The target is a putative quinol monooxygenase from Pedobacter, or possibly one domain of it.

Target sequence: MTFVIVGFVNTLTFAQSVQMVRIAKLEIYPEHLAQYKKLLEEEITSSIKKEPGVLTLYAVAEKDRPNFITIFETYLDEQAYQKHLKSPHFIKYKTSTEKMVKNLELIPCLPISLGAKQKH

Starting minibinder sequence: LNLMLNFYYNMFLSTLREVEEDAPDDDSPEARRLRRLLARALRRAAAYGRALRRTGGRLSEAERDAYEYAVLTSGDEVEQQKQRWRRARRQ

Folding the sequences together gives this model.
């Protein structure tokens, strides 16, 4: 009895879900950069507002090369990520920006530590 | 009708046309893998399309989730491999 209870707690601890983490690195054609940023901001805003499983979408441009954009993405789990990929706002973003993107690299990541301060 | 299936199916077809029209003789490891992934992706998208037509769109939630997962997984694989193939061609 006691060993089974301890084993169950330990199994739950090891099975505790780890956030799904990805990095997207994009090179945007310079003539499209202003429009791309607007569309990306709209997609990020929609995803954070509508999808509880989309935890983080931090998009930054390199200071000296502003058409080189990195997006740090975290999702509750694989299922949350899959829901994001089929969402109308993601599909609108991909369809609208397809010809603006010169290069894309998608990098699955293993989290080491995911620290953030809460606002307030 | 099905925005998700339509988007991914068209992305797979567009990628296949790029490989066949721009590099028909490319037999590199990157091109071979991309063709294999595209063949699987198109089969999965077609299977989902056939299931929707057969049932008039009345799949169980579990059946729909399984078909969607297969297509979405292929979408990720194809997009990643397409970028690897494009990078290899630029060298």
């Amino acid at each position: 009895m006691t060993f089974v209870i301890v084993g169950f707690v330990n199994t739950l601890t090891f099975a505790q879900s780890v956030q799904m983490v990805r990095i997207a690195k994009l090179e945007i054609y310079p003539e499209h950069l202003a429009q791309y940023k607007k569309l990306l901001e709209e997609e990020i805003t929609s995803s954070i507002k509508k999808e509880p499983g989309v935890l983080t979408l931090y998009a930054v441009a390199e200071k000296d090369r502003p058409n080189f954009i990195t997006i740090f993405e975290t999702y509750l789990d694989e299922q949350a990520y899959q829901k994001h990929l089929k969402s109308p706002h993601f599909i609108k973003y991909k369809t609208s920006t397809e010809k603006m993107v010169k290069n894309l690299e998608l990098i699955p990541c293993l989290p080491i530590s995911l620290g953030a301060k809460q606002k307030h | 009708l099905n925005l998700m299936l339509n988007f991914y199916y068209n992305m797979f077809l567009s990628t296949l046309r790029e490989v066949e029209e721009d590099a028909p003789d490319d037999d590199s490891p990157e091109a071979r893998r991309l063709r294999r992934l595209l063949a699987r992706a198109l089969r999965r998208a077609a299977a989902y399309g056939r299931a929707l037509r057969r049932t008039g769109g009345r799949l169980s939630e579990a059946e729909r989730d399984a078909y969607e997962y297969a297509v979405l997984t292929s979408g990720d694989e194809v997009e990643q491999q397409k970028q690897r193939w494009r990078r290899a061609r630029r060298q």

All structures and outcomes here are computed predictions, and none has been tested experimentally.

## Step 1: M4V

With M4V, predicted affinity for the target worsens sharply. In the parent sequence (the best design so far), M4 on the binder's first helix packs against target K86. With valine, the binder has no reliable placement, perhaps because the short, branched side chain lacks methionine's reach.

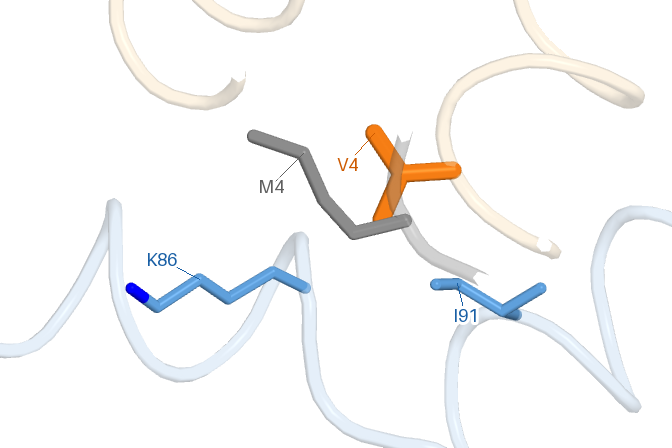
M4V near target K86 and I91, with the old side chain gray, the new one orange and target residues blue. These views use one predicted model apiece and draw its polar contacts as dashes; the text goes by what most predictions agree on, which may be fewer bonds.

## Step 2: E68Y

When E68Y is introduced into the parent sequence, predicted binding is greatly weakened. E68, on the binder's third helix, forms a salt bridge with target K86. Tyrosine replaces that negative charge with a bulky neutral ring, and no convincing binding arrangement emerges.

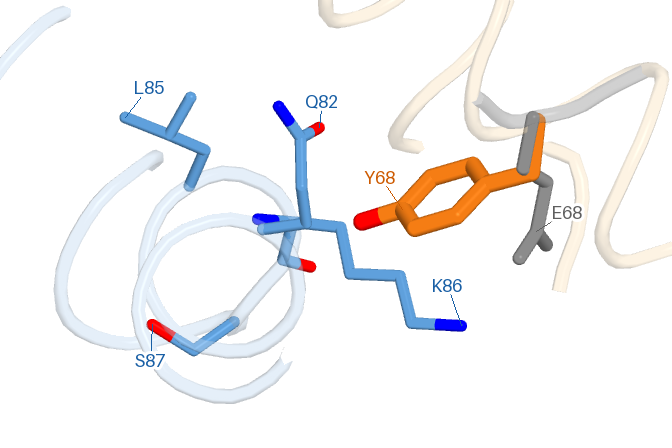
E68Y laid onto the parent's pose, beside target Q82, L85, K86 and S87.

## Step 3: T73Q

With T73Q, the modelled complex is weaker. T73 on the third helix only grazes target Q82. The longer glutamine finds no lasting partner, and binder E79 loses its packing against target L106, suggesting a small shift along the helix.

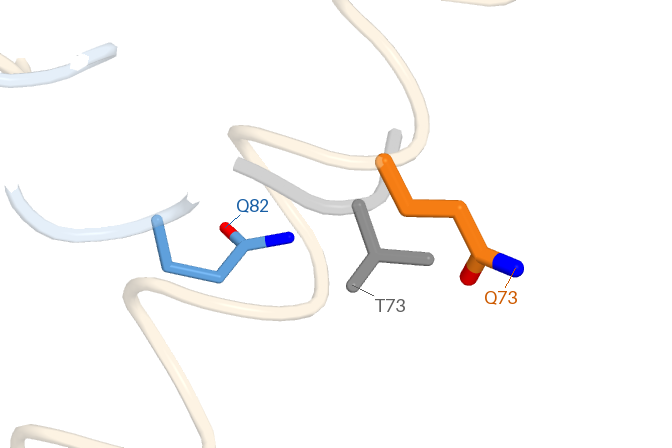
T73Q beside target Q82.

## Step 4: A41G

The predicted interface for A41G is better than that of the parent sequence. Neither alanine nor glycine at this second-helix position holds a steady contact with the target, so the contacts do not explain the gain. A41G is carried forward.

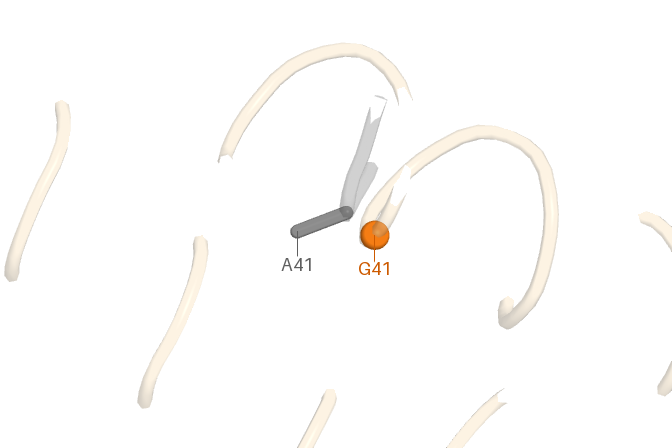
A41G, with no target residue close enough to draw.

## Step 5: L72D

For L72D, predicted affinity falls steeply. L72 on the third helix packs against Q82, L85 and K86 of a target helix. Aspartate leaves the binder without a dependable pose, probably because a short, charged group is costly to bury against these mostly nonpolar surfaces.

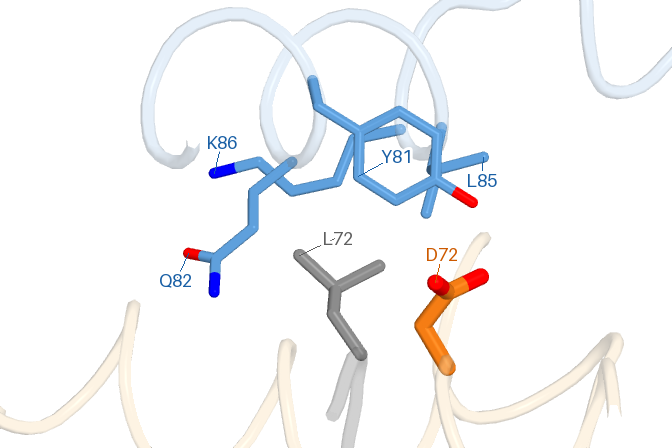
L72D among target Y81, Q82, L85 and K86.

## Step 6: F7H

When F7H enters the parent sequence, binding is predicted to be much weaker. F7 on the first helix packs against target I91 and K94. Histidine keeps I91 and hydrogen-bonds to target T95, but loses K94, while binder E68 gains packing on target K86. The new contacts apparently cannot make up for the larger, more hydrophobic ring.

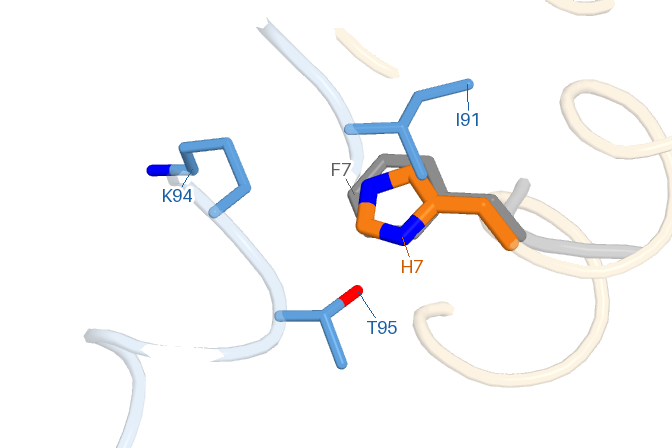
F7H beside target I91, K94 and T95.

## Step 7: Y8F

Introducing Y8F gives a far weaker predicted complex. Y8 on the first helix packs on target L85 and hydrogen-bonds to its backbone. Phenylalanine lacks only the hydroxyl, yet the binder's placement becomes uncertain, which suggests that this hydrogen bond is an anchor.

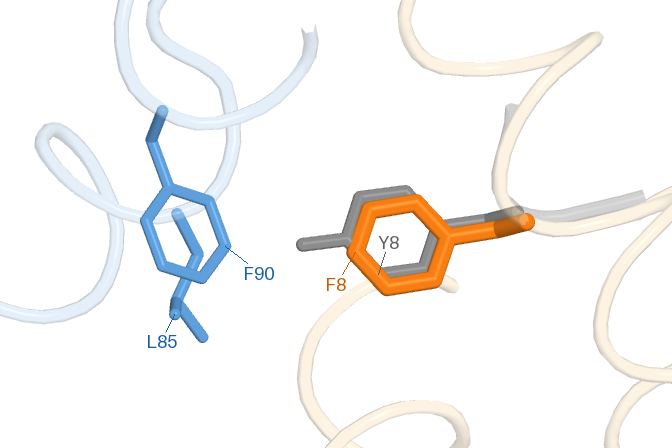
Y8F near target L85 and F90.

## Step 8: R87N

The modelled interface for R87N is worse than the parent's. R87, late in the third helix, packs against E105 on a target strand. Asparagine merely brushes target N103, and although binder Q83 gains a hydrogen bond to the backbone of target L104, that seems insufficient to replace arginine's reach and charge.

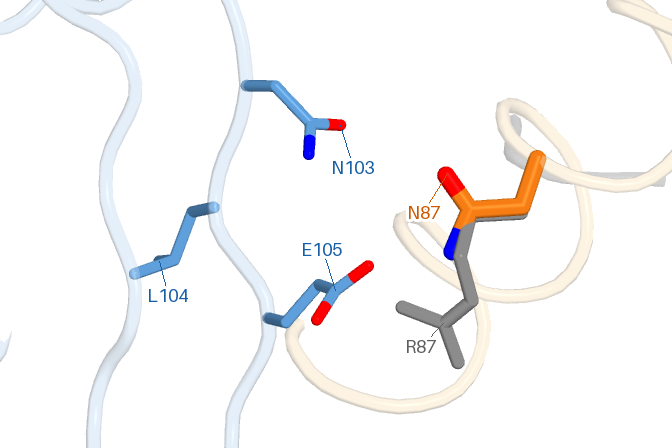
R87N beside target N103, L104 and E105.

## Step 9: E68M

With E68M, expected affinity worsens greatly. Methionine is flexible and much slimmer than tyrosine, but it too cannot form the salt bridge to target K86, and again no trustworthy pose appears. Bulk alone is therefore unlikely to explain step 2.

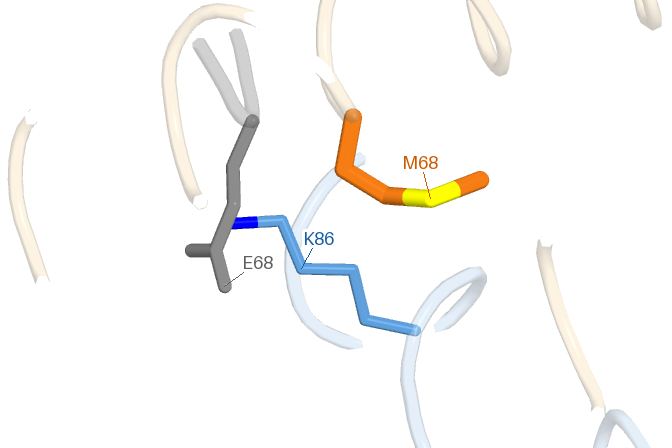
E68M beside target K86.

## Step 10: R87Q

When R87Q is introduced into the parent sequence, predicted binding is weakened. Glutamine is one carbon longer than asparagine, yet it also loses the packing on target E105 and only skims N103. A neutral amide seems a poor substitute for a long, positive side chain near that glutamate.

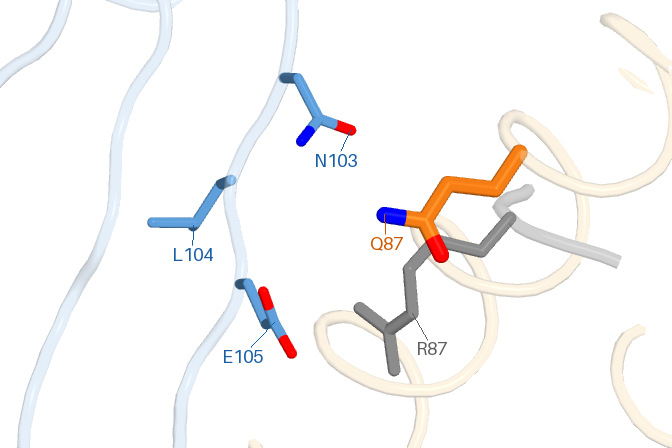
R87Q beside target N103, L104 and E105.

## Step 11: E68Q

With E68Q, the computed complex is much weaker. Glutamine has nearly the shape of glutamate and still reaches target K86, but the salt bridge becomes a neutral hydrogen bond. Together with the tyrosine and methionine results, this points to the negative charge as what matters.

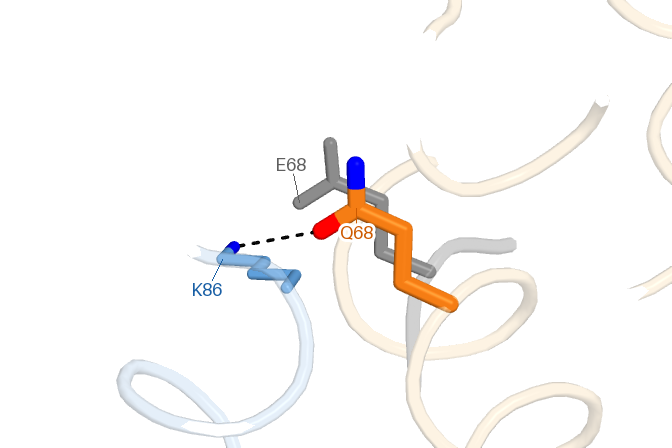
E68Q beside target K86.

## Step 12: L72A

The predicted interface for L72A is far worse than that of the parent sequence. Alanine suits a helix and adds no charge, but its methyl group cannot cover target Q82, L85 and K86 as leucine does. No reliable pose remains, suggesting that this position needs nonpolar volume.

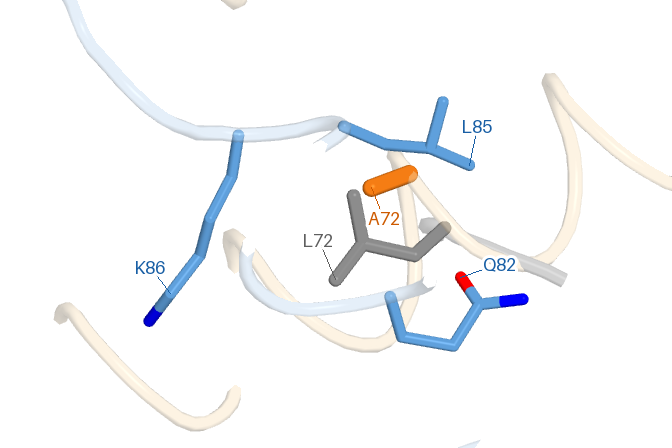
L72A facing target Q82, L85 and K86.

## Step 13: L72Y

For L72Y, predicted affinity drops sharply. Tyrosine offers more volume than the leucine packed against target Q82, L85 and K86, yet the binder again has no clear placement. A long, rigid ring may not fit between the two helices.

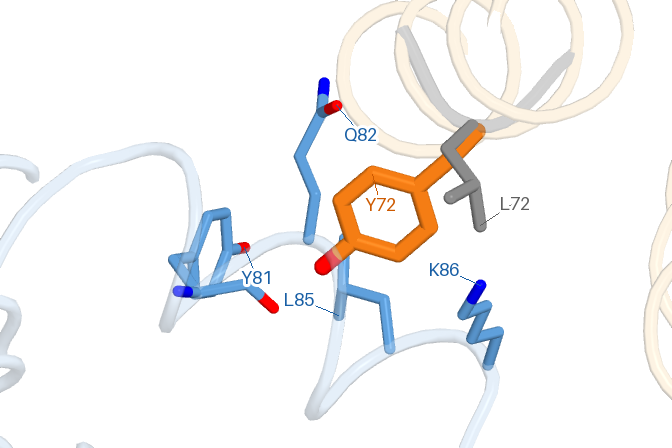
L72Y laid onto the parent's pose, among target Y81, Q82, L85 and K86.

## Step 14: Q83W

When Q83W is introduced into the parent sequence, predicted binding is greatly improved. Q83 on the third helix packs only on target L104, whereas tryptophan spreads across V101, K102, N103 and L104, where a loop runs into a strand. Binder R87 also gains packing and a hydrogen bond with target N103. The broad indole ring probably covers surface that glutamine leaves exposed. Q83W is carried forward, joining A41G.

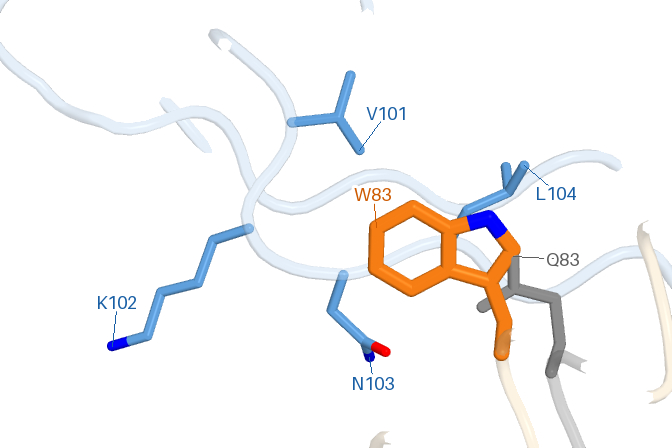
Q83W beside target V101, K102, N103 and L104.

## Step 15: D76N

With D76N, the predicted complex is weaker. D76 on the third helix forms a salt bridge with target R22, and both packs on and hydrogen-bonds to target Y81. Asparagine keeps both Y81 contacts but loses the salt bridge, so the missing charge is the likely cost.

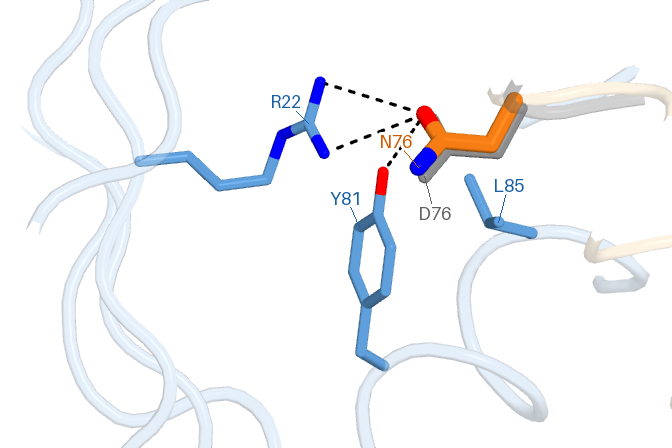
D76N among target R22, Y81 and L85.

## Step 16: Q80H

The modelled interface for Q80H is about equal to the parent's. Q80 on the third helix packs on target L106. Histidine keeps that contact, adds packing on target P108 and hydrogen-bonds to target R22. Extra contacts need not bring a net gain, and the parent sequence retains Q80.

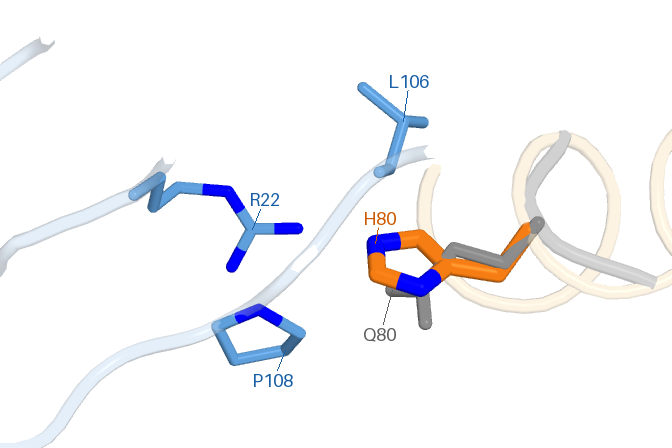
Q80H near target R22, L106 and P108.

## Step 17: L72F

With L72F, predicted affinity worsens greatly. Phenylalanine still packs on target Q82 and L85 but loses K86. On the binder's first helix, Y8 loses both its contacts with target L85, and L3 its packing on target I91. The ring seems to push neighbouring anchors out of place, so shape likely matters here as well as hydrophobicity.

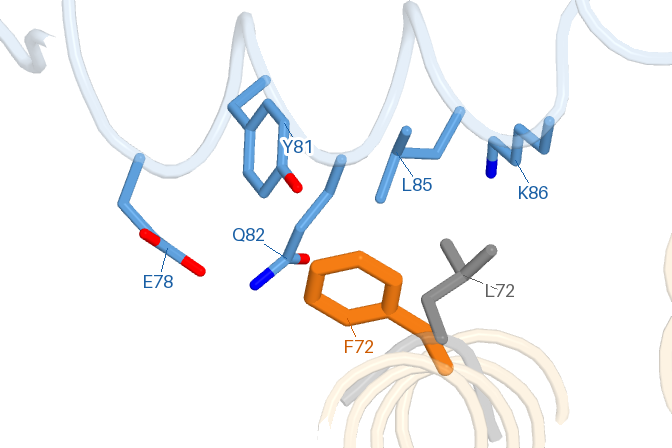
L72F among target E78, Y81, Q82, L85 and K86.

## Step 18: R87P

When R87P enters the parent sequence, predicted binding is weakened. By now R87 packs on target N103 and E105 and hydrogen-bonds to N103 and the L104 backbone. Proline retains just a glancing contact with N103, and binder R90 loses its hydrogen bond to the backbone of target K102. Like both amides, proline lacks arginine's length and charge, and it may also distort the helix.

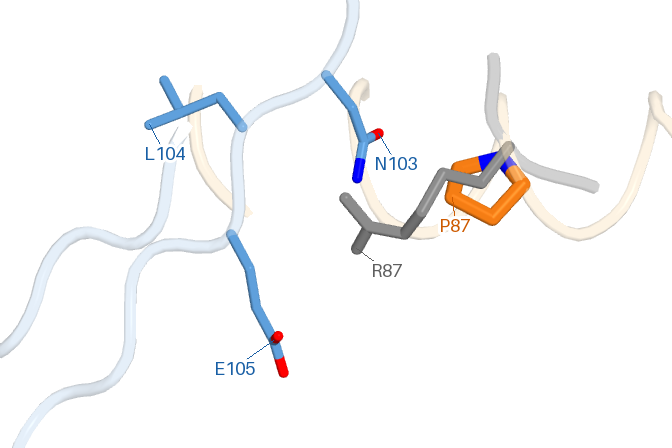
R87P beside target N103, L104 and E105.

## Step 19: Y69R

Introducing Y69R makes the predicted complex tighter. Y69 on the third helix packs on target Q82, while arginine scarcely meets it, so direct contacts do not account for the gain. Attraction to nearby target E78 is conceivable, although no steady contact forms. Y69R is carried forward.

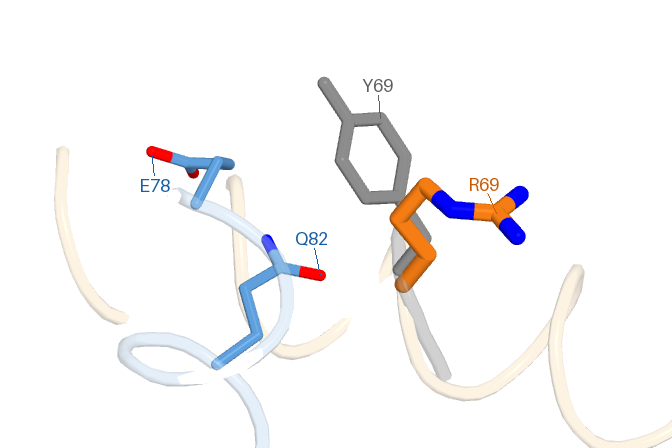
Y69R near target E78 and Q82.

## What this target wants

The best design carries A41G, Q83W and Y69R. It is predicted to bind far better than the start, with a confidently modelled interface.

Final sequence: LNLMLNFYYNMFLSTLREVEEDAPDDDSPEARRLRRLLARGLRRAAAYGRALRRTGGRLSEAERDAYERAVLTSGDEVEQQKWRWRRARRQ

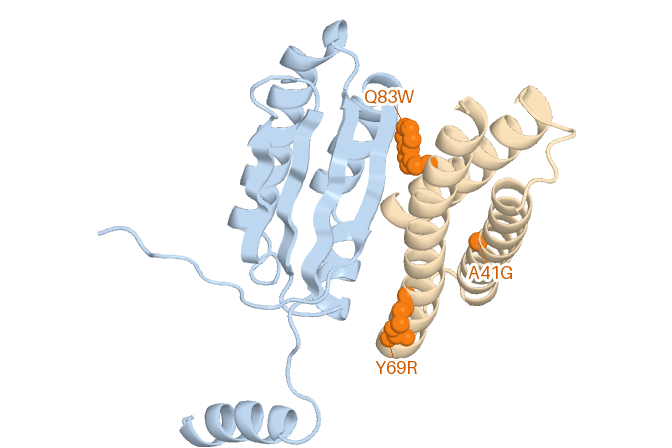
The final complex, with the target pale blue, the binder pale orange and side chains that differ from the start as orange spheres.

The predictions favor a close fit against the target's helical surface from Y81 to K94. On the binder, that means leucine at 72, long and flexible methionine at 4, a hydrophobic ring at 7, and tyrosine at 8 for its hydrogen bond to the target's L85 backbone. They also favor acidic side chains at 68 and 76, paired with target K86 and R22. Binder E79 forms another salt bridge, with target K94, but was never varied.

Along target residues V101 to E105, the predictions favor a broad aromatic at binder position 83, where tryptophan gives the largest gain, and a long, positive arginine at 87. Position 80 accepts glutamine or histidine. Glycine at 41 and arginine at 69 help for reasons the contacts leave open.

The changes to avoid, by these predictions, are neutralizing E68 or D76, removing the Y8 hydroxyl, making F7 more polar, shortening M4 or R87, lengthening T73 to glutamine, and replacing L72 with a small, charged or aromatic residue.